Researcher: The target is a domain or full chain of a bacterial glyoxalase/fosfomycin resistance/dioxygenase domain-containing protein: MELGQFSVSLTVKDIAKSKAFYETLGFNAHPECGSIADKWLILQKDTTVIGLFEGMFESNILTFNPTDVRAIEKHLQDNGIAIDSPTKGDAGPTHCVLKDPDGNSIMFDQF

The starting design is an 83-residue minibinder: SKERRRAVRFLLNNMLAFYEDVVKEEGNDKELAELLEEAIDFLEKALIEMYKENPDEKKIKEFLKKALKAIEKIVKRAKERNQ

Computed backbone of the complex, before any changes:
């Protein structure tokens, strides 16, 4: 079962400090997507994507982009895992959202 | 571009997750929920346009501008809640 490409959204206390920190590791801000002034921004290094969000979320968000989110949803349900926001429809783009046992948000998002 | 579509989907995913948390709270913040609905709506419209065979760049930019204005209000409202 393929989960797809992973990305993470981090809740941060000071987005300017966090941006500077990740830039020392070689990340660059995505030029069309957010800013320090907007209190959100997206960083990228090679295929790694990190979103920084100041003051929006209580917990970090793990995101996967699978080719078949409905198969993943069914597998989770078959294993007794609750889905907070289920997929919609029988085909085409959709997503589902759930919590892991520690309360971290996980989203499976099919384009 | 692929990077712009990924970034917009990333924003959409974050807004959807935040929306779910807000609407589950007892005595939920209806103003914040409405702002999130607005941001989600315009981000979805932008993505739908981006996936068209002949995307209209002017429509995409307009939808993103409206979404980002709503997100600005969301950030401000969320900061007020943490004080």
């Amino acid at each position: 079962m393929e989960l797809g490409q992973f990305s993470v959204s981090l809740t941060v206390k000071d987005i300017a400090k966090s941006k500077a920190f990740y830039e020392t590791l070689g990340f660059n801000a995505h030029p069309e997507c957010g800013s320090i002034a907007d209190k959100w921004l997206i960083l990228q290094k090679d295929t790694t994507v990190i979103g920084l969000f100041e003051g929006m979320f209580e917990s970090n968000i793990l995101t996967f982009n699978p080719t078949d989110v409905r198969a993943i949803e069914k597998h989770l349900q078959d294993n007794g895992i609750a889905i907070d926001s289920p997929t919609k429809g029988d085909a085409g783009p959709t997503h589902c959202v759930l919590k892991d046992p520690d309360g971290n948000s996980i989203m499976f998002d099919q384009f | 571009s692929k990077e712009r579509r990924r970034a917009v989907r990333f924003l959409l995913n974050n807004m959807l997750a935040f929306y779910e948390d807000v609407v589950k709270e007892e005595g939920n913040d209806k103003e914040l929920a409405e702002l999130l609905e607005e941001a989600i709506d315009f981000l979805e419209k932008a993505l739908i346009e981006m996936y068209k065979e002949n995307p209209d760049e002017k429509k995409i930019k307009e939808f993103l501008k409206k979404a980002l204005k709503a997100i600005e209000k969301i950030v401000k409202r969320a900061k007020e809640r943490n004080q």

How does it sit?

Modeller: Structures and binding effects here are computed estimates, untested by experiment. The binder lays helix 1 across the target's strands. Its F10 lies against target S7, I42 and F53, its N13 and N14 hydrogen-bond to target D109 and S9 respectively, and its F18 meets target M56 and F57. Helix 2 reaches target F111, and helix 3 reaches target W40.

Researcher: What does R9I do in helix 1?

Modeller: It is predicted to be damaging. The arginine forms a salt bridge with target D109 and rests against F111. Isoleucine cannot pair with that acid, a plausible cause, though the variant's placement is too uncertain to describe its contacts.

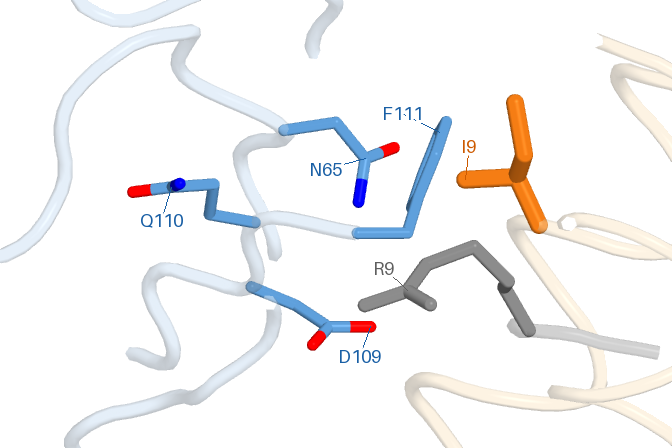
R9I near target D109 and F111, with the old side chain gray, the new one orange and target residues blue. These views use one predicted model apiece and draw its polar contacts as dashes; the text counts only contacts that most of the models share.

Researcher: And R6Y, a turn earlier?

Modeller: It is predicted to be tolerated, with no gain. Arginine's hydrogen bond to target Q5 and contact with V49 give way to tyrosine lying against target F111. Variants that merely tie are not kept.

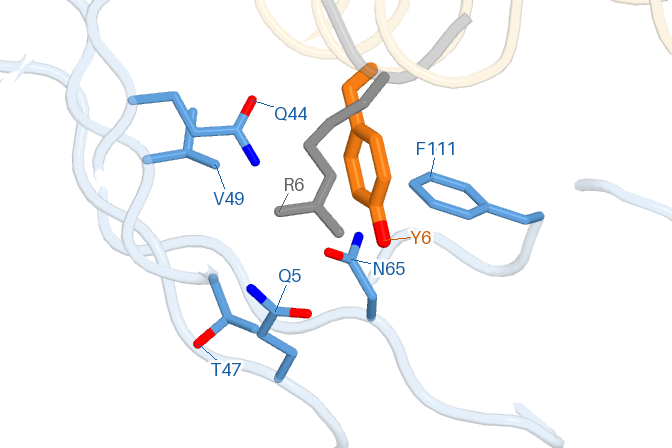
R6Y with target Q5, V49 and F111.

Researcher: What about N82L, at the end of helix 3?

Modeller: Predicted binding hardly moves. Asparagine only grazes target G55, while leucine settles against G55 and E58 to no evident benefit. The start remains the running best.

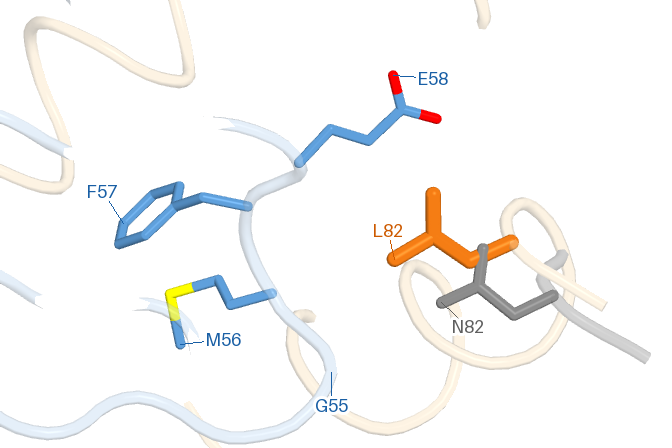
N82L beside target G55 and E58.

Researcher: How does F10L fare, in helix 1?

Modeller: It is predicted to bind far more tightly and becomes the running best. Phenylalanine touches target S7, V8, S9, I42, I50, G51 and F53, whereas leucine meets just S7 and V49. Nearby, binder A7 reaches target I42 and binder R6 bonds to the backbone of target T47, although binder A17 and V75 lose contacts. The ring may be too bulky to let the helix settle against the strands.

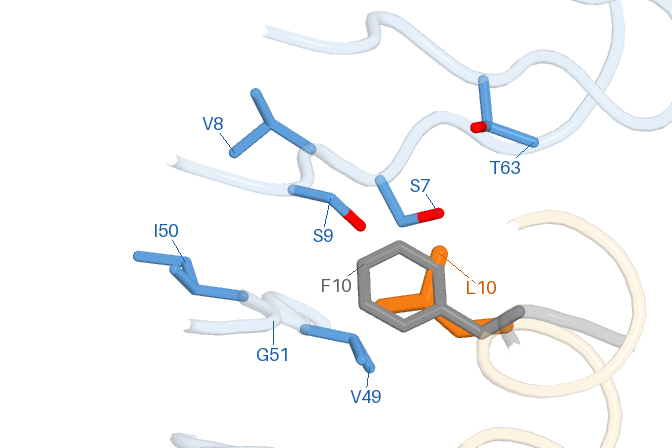
F10L with target S7, V8, S9 and V49.

Researcher: What happens with I48W in helix 2?

Modeller: The variant matches the running best in silico. Tryptophan keeps isoleucine's contact with target F111 and extends to P93, but the added surface seems to count for little.

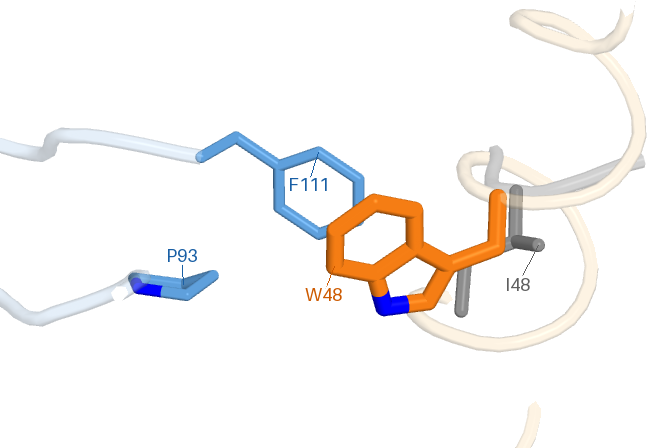
I48W beside target P93 and F111.

Researcher: And L68Y in helix 3?

Modeller: This mutation is predicted to boost binding, and it is carried forward with F10L. Tyrosine rests against target W40 as leucine does, and also touches target E32 and hydrogen-bonds to its backbone. Binder R4 gains a backbone hydrogen bond with target H30, as does binder E3 with target Q44. A hydroxyl-tipped ring probably suits this spot, where an aromatic side chain adjoins exposed loop backbone.

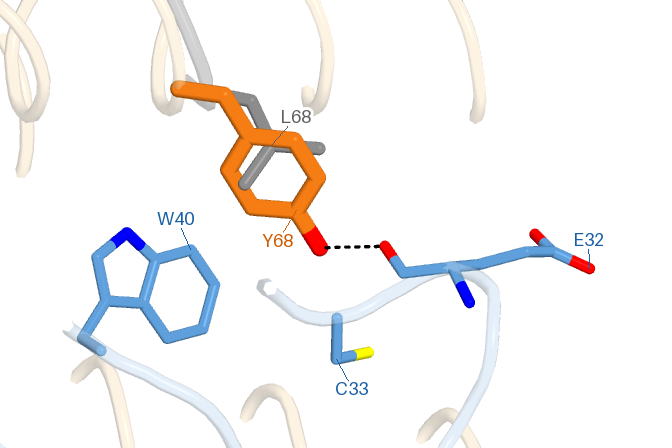
L68Y with target E32 and W40.

Researcher: What does L10Y do, back in helix 1?

Modeller: It underperforms in silico by a wide margin, so leucine stays. In the running best, leucine touches only target S7. Tyrosine spreads to I42, V49 and F53 and hydrogen-bonds to S9 and the backbones of V8 and G51, yet binder E3 and R4 lose their backbone bonds to the target. As with phenylalanine, I infer that fitting a ring here costs the helix its seating.

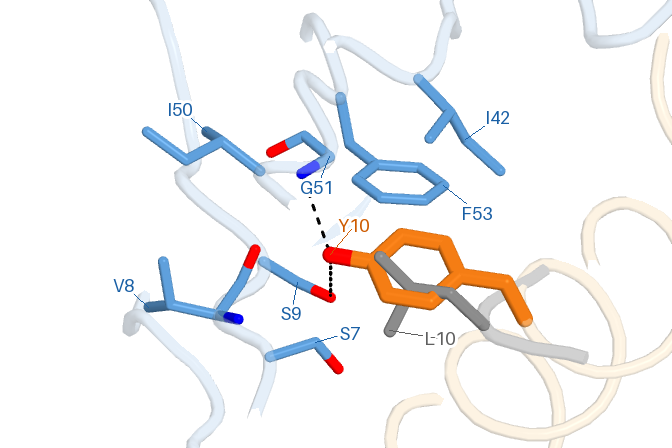
L10Y among target S7, V8, S9, G51 and F53.

Researcher: How about R4D, near the start of that helix?

Modeller: Weaker binding is predicted. Arginine forms a salt bridge with target E32 and lies against H30, with a backbone hydrogen bond there. Aspartate scarcely reaches H30, and binder E3 loses its bond to target Q44. Putting a negative charge near target E32 likely replaces attraction with repulsion.

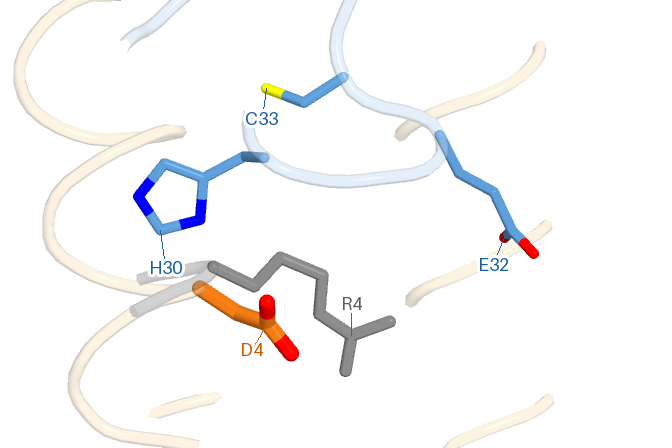
R4D near target H30 and E32.

Researcher: And L11I, further along?

Modeller: It is predicted to be tolerated but no better. Leucine touches target W40 and F53, and isoleucine keeps only W40, which suggests that reaching F53 from here is dispensable.

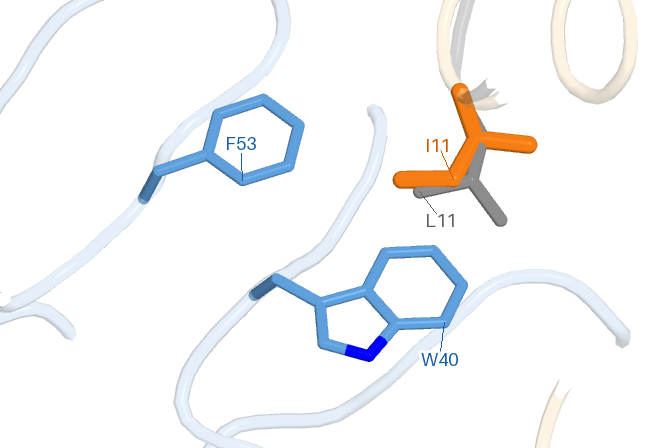
L11I with target W40 and F53.

Researcher: What comes of A7I, also in helix 1?

Modeller: It is predicted to diminish binding. Isoleucine retains alanine's contacts with target C33 and I42 and adds H30, but binder R4 loses its hold on H30 and binder E3 its bond to target Q44. Despite new hydrogen bonds from binder R6, the larger side chain may wedge the start of the helix away.

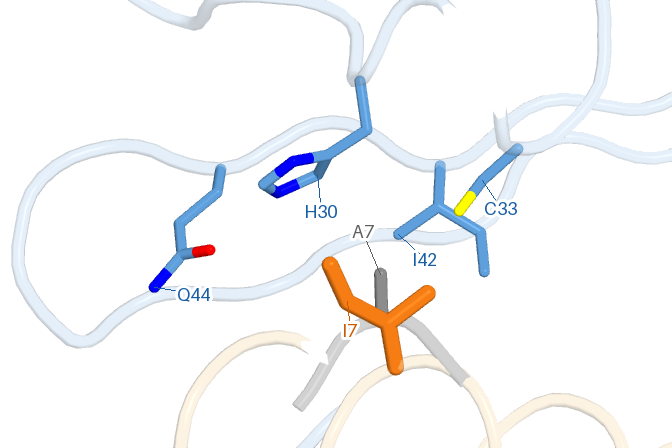
A7I with target H30, C33 and I42.

Researcher: What about N14T, in the middle of helix 1?

Modeller: The mutation is predicted to be advantageous and joins F10L and L68Y in the running best. Threonine preserves asparagine's hydrogen bond to target S9 and its contacts with F53 and F57, while fitting more snugly against S9. Its hydroxyl and methyl plausibly suit a serine flanked by aromatic rings. Elsewhere, binder D21 gains a salt bridge with target K99, while binder E20 loses a hydrogen bond to target H95.

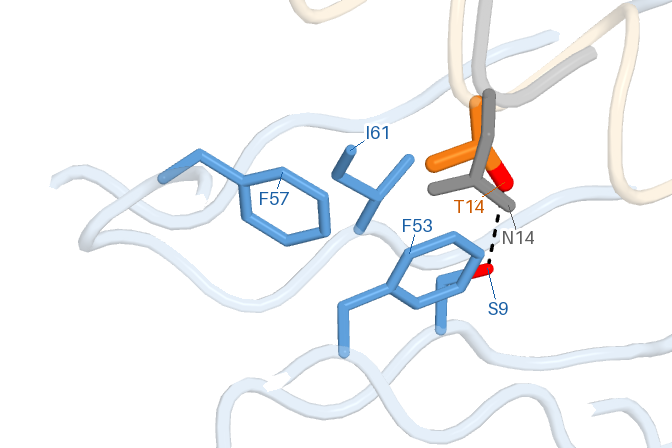
N14T with target S9, F53 and F57.

Researcher: And E3Q, at the beginning of the helix?

Modeller: Predicted binding is essentially unchanged. A backbone hydrogen bond with target Q44 becomes a simple contact, so neither that bond nor the charge appears essential alone.

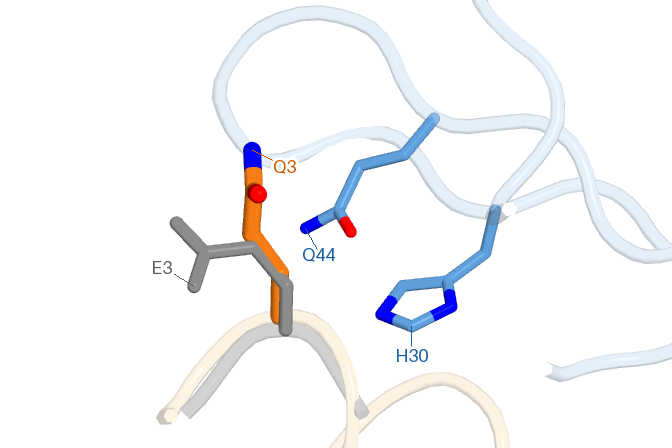
E3Q near target H30 and Q44.

Researcher: How does E44Y do in helix 2?

Modeller: It draws level with the running best in silico. Glutamate only brushes target F111 and tyrosine leans against it, but as with I48W, more contact in this area brings no clear return.

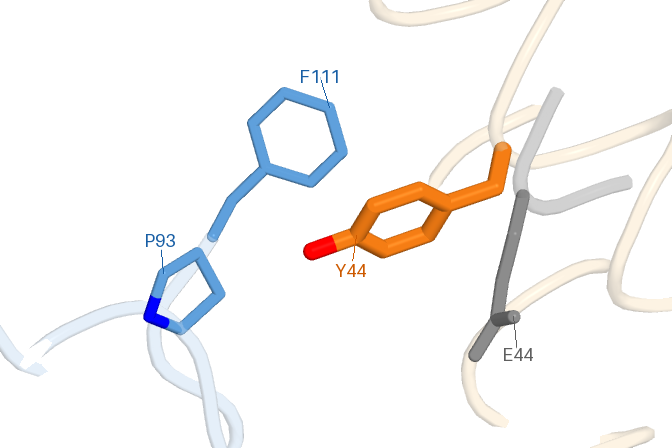
E44Y beside target P93 and F111.

Researcher: What about L16F in helix 1?

Modeller: The ring is predicted to be tolerated, without advantage. It keeps leucine's contacts with target H95 and M107 and adds V97, so this patch seems to accept either hydrophobic side chain.

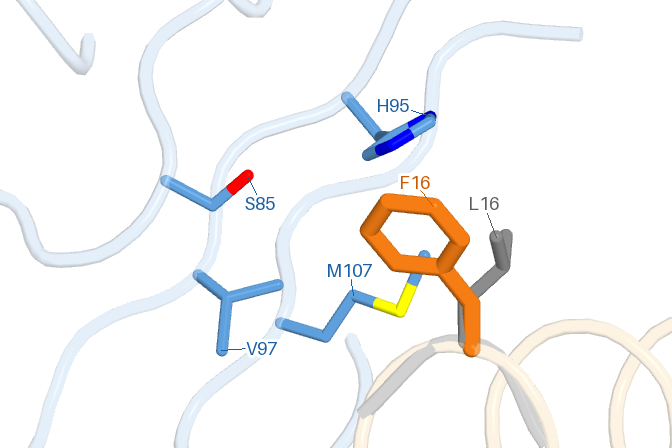
L16F with target H95, V97 and M107.

Researcher: And E20N, a turn later?

Modeller: The prediction is neutral. Glutamate lies against target D84 and S85, while the shorter, uncharged asparagine meets V97 instead, apparently an even trade.

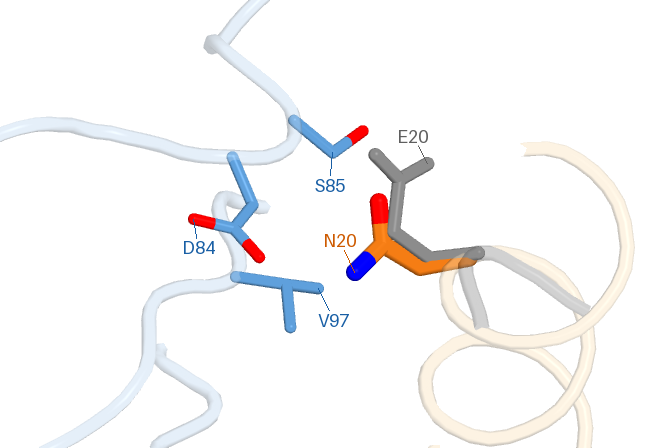
E20N near target D84, S85 and V97.

Researcher: What does L10A do in the same helix?

Modeller: The variant is predicted to bind about as tightly as the running best. Leucine by now contacts target S7, V8, V49 and I50, whereas alanine hardly reaches S7 and V49. The contacts alone do not explain the tie, but it suggests that avoiding an aromatic ring matters more here than filling the space.

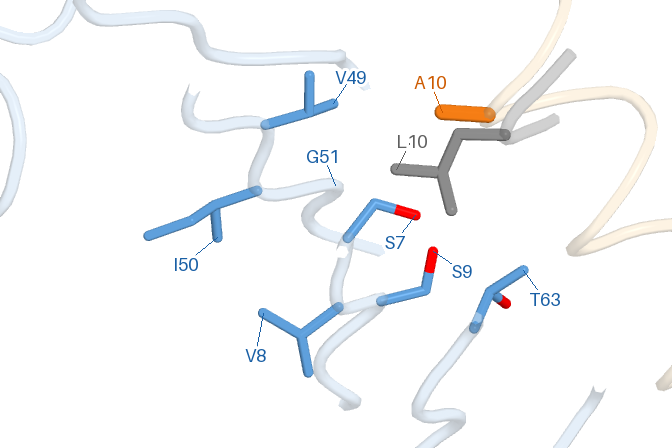
L10A with target S7, V8, V49 and I50.

Researcher: And R6K, a turn before it?

Modeller: It makes little difference in silico. Arginine touches target Q5 and hydrogen-bonds to the backbone of T47, while lysine just skims Q44 and V49. Together with R6Y, this points to a permissive position.

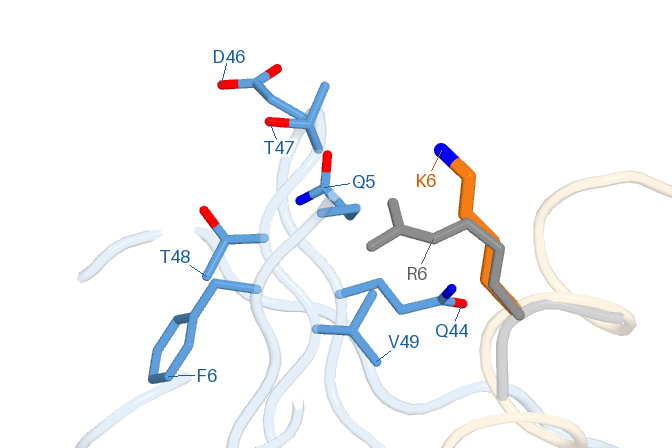
R6K near target Q5, Q44, T47 and V49.

Researcher: How about I71L in helix 3?

Modeller: No real change in binding is predicted. Both isomers rest against target W40, which seems indifferent to where this side chain branches.

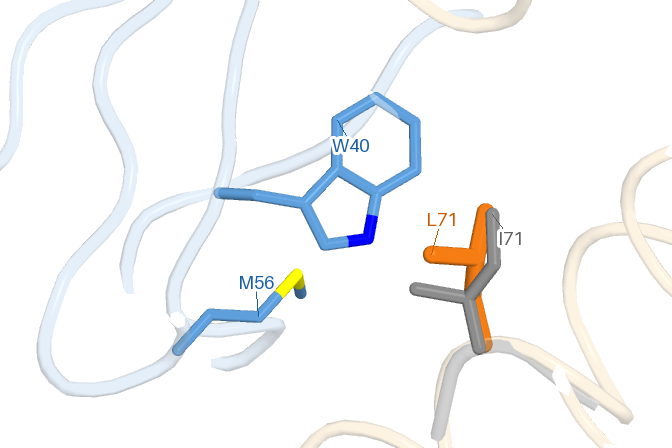
I71L with target W40 and M56.

Researcher: What happens with R9Q in helix 1?

Modeller: It is predicted to be tolerated, leaving the running best in place. Arginine touches target N65 and holds D109 through a salt bridge and a bond to its backbone, and glutamine still hydrogen-bonds to D109. A polar partner for that acid may be enough, which would fit the setback with isoleucine, although R9I is a variant of the starting design.

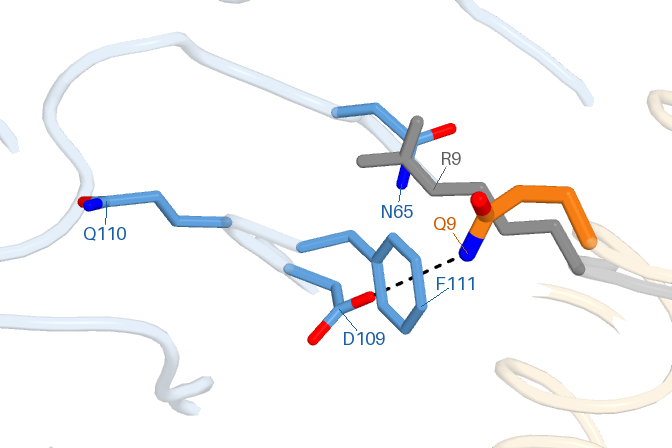
R9Q with target N65 and D109.

Researcher: Which design comes out best overall?

Modeller: The one carrying F10L, N14T and L68Y, which far outperforms the start in silico and has a confidently predicted interface: SKERRRAVRLLLNTMLAFYEDVVKEEGNDKELAELLEEAIDFLEKALIEMYKENPDEKKIKEFLKKAYKAIEKIVKRAKERNQ

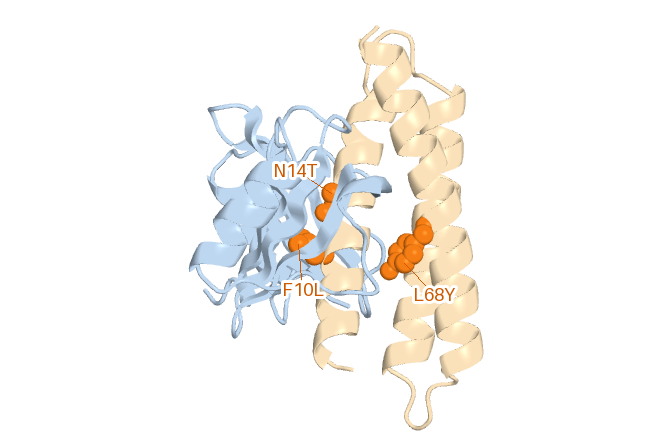
The whole final complex, with the target pale blue, the binder pale orange and the side chains changed by F10L, N14T and L68Y as orange spheres.

Researcher: So what does this target want from a binder?

Modeller: The predictions favor a helix seated closely on the target's strands, with a small alanine at binder position 7 and leucine or alanine at 10. They favor threonine at 14 beside target S9 and F53, tyrosine at 68 spanning target W40 and the E32 backbone, arginine at 4 facing target E32, and arginine or glutamine at 9 for target D109. Binder N13 and F18 also sit in the interface, though no variant probes them.

Binder positions 11, 16 and 71 accept the hydrophobic alternatives tried, 3, 6 and 20 look permissive, and extra contact from 44, 48 or 82 brings no predicted gain. The predictions disfavor aromatic rings at 10, isoleucine at 7 or 9, and aspartate at 4. Near the start of helix 1, a side chain that touches more of the target can cost its neighbors their fit.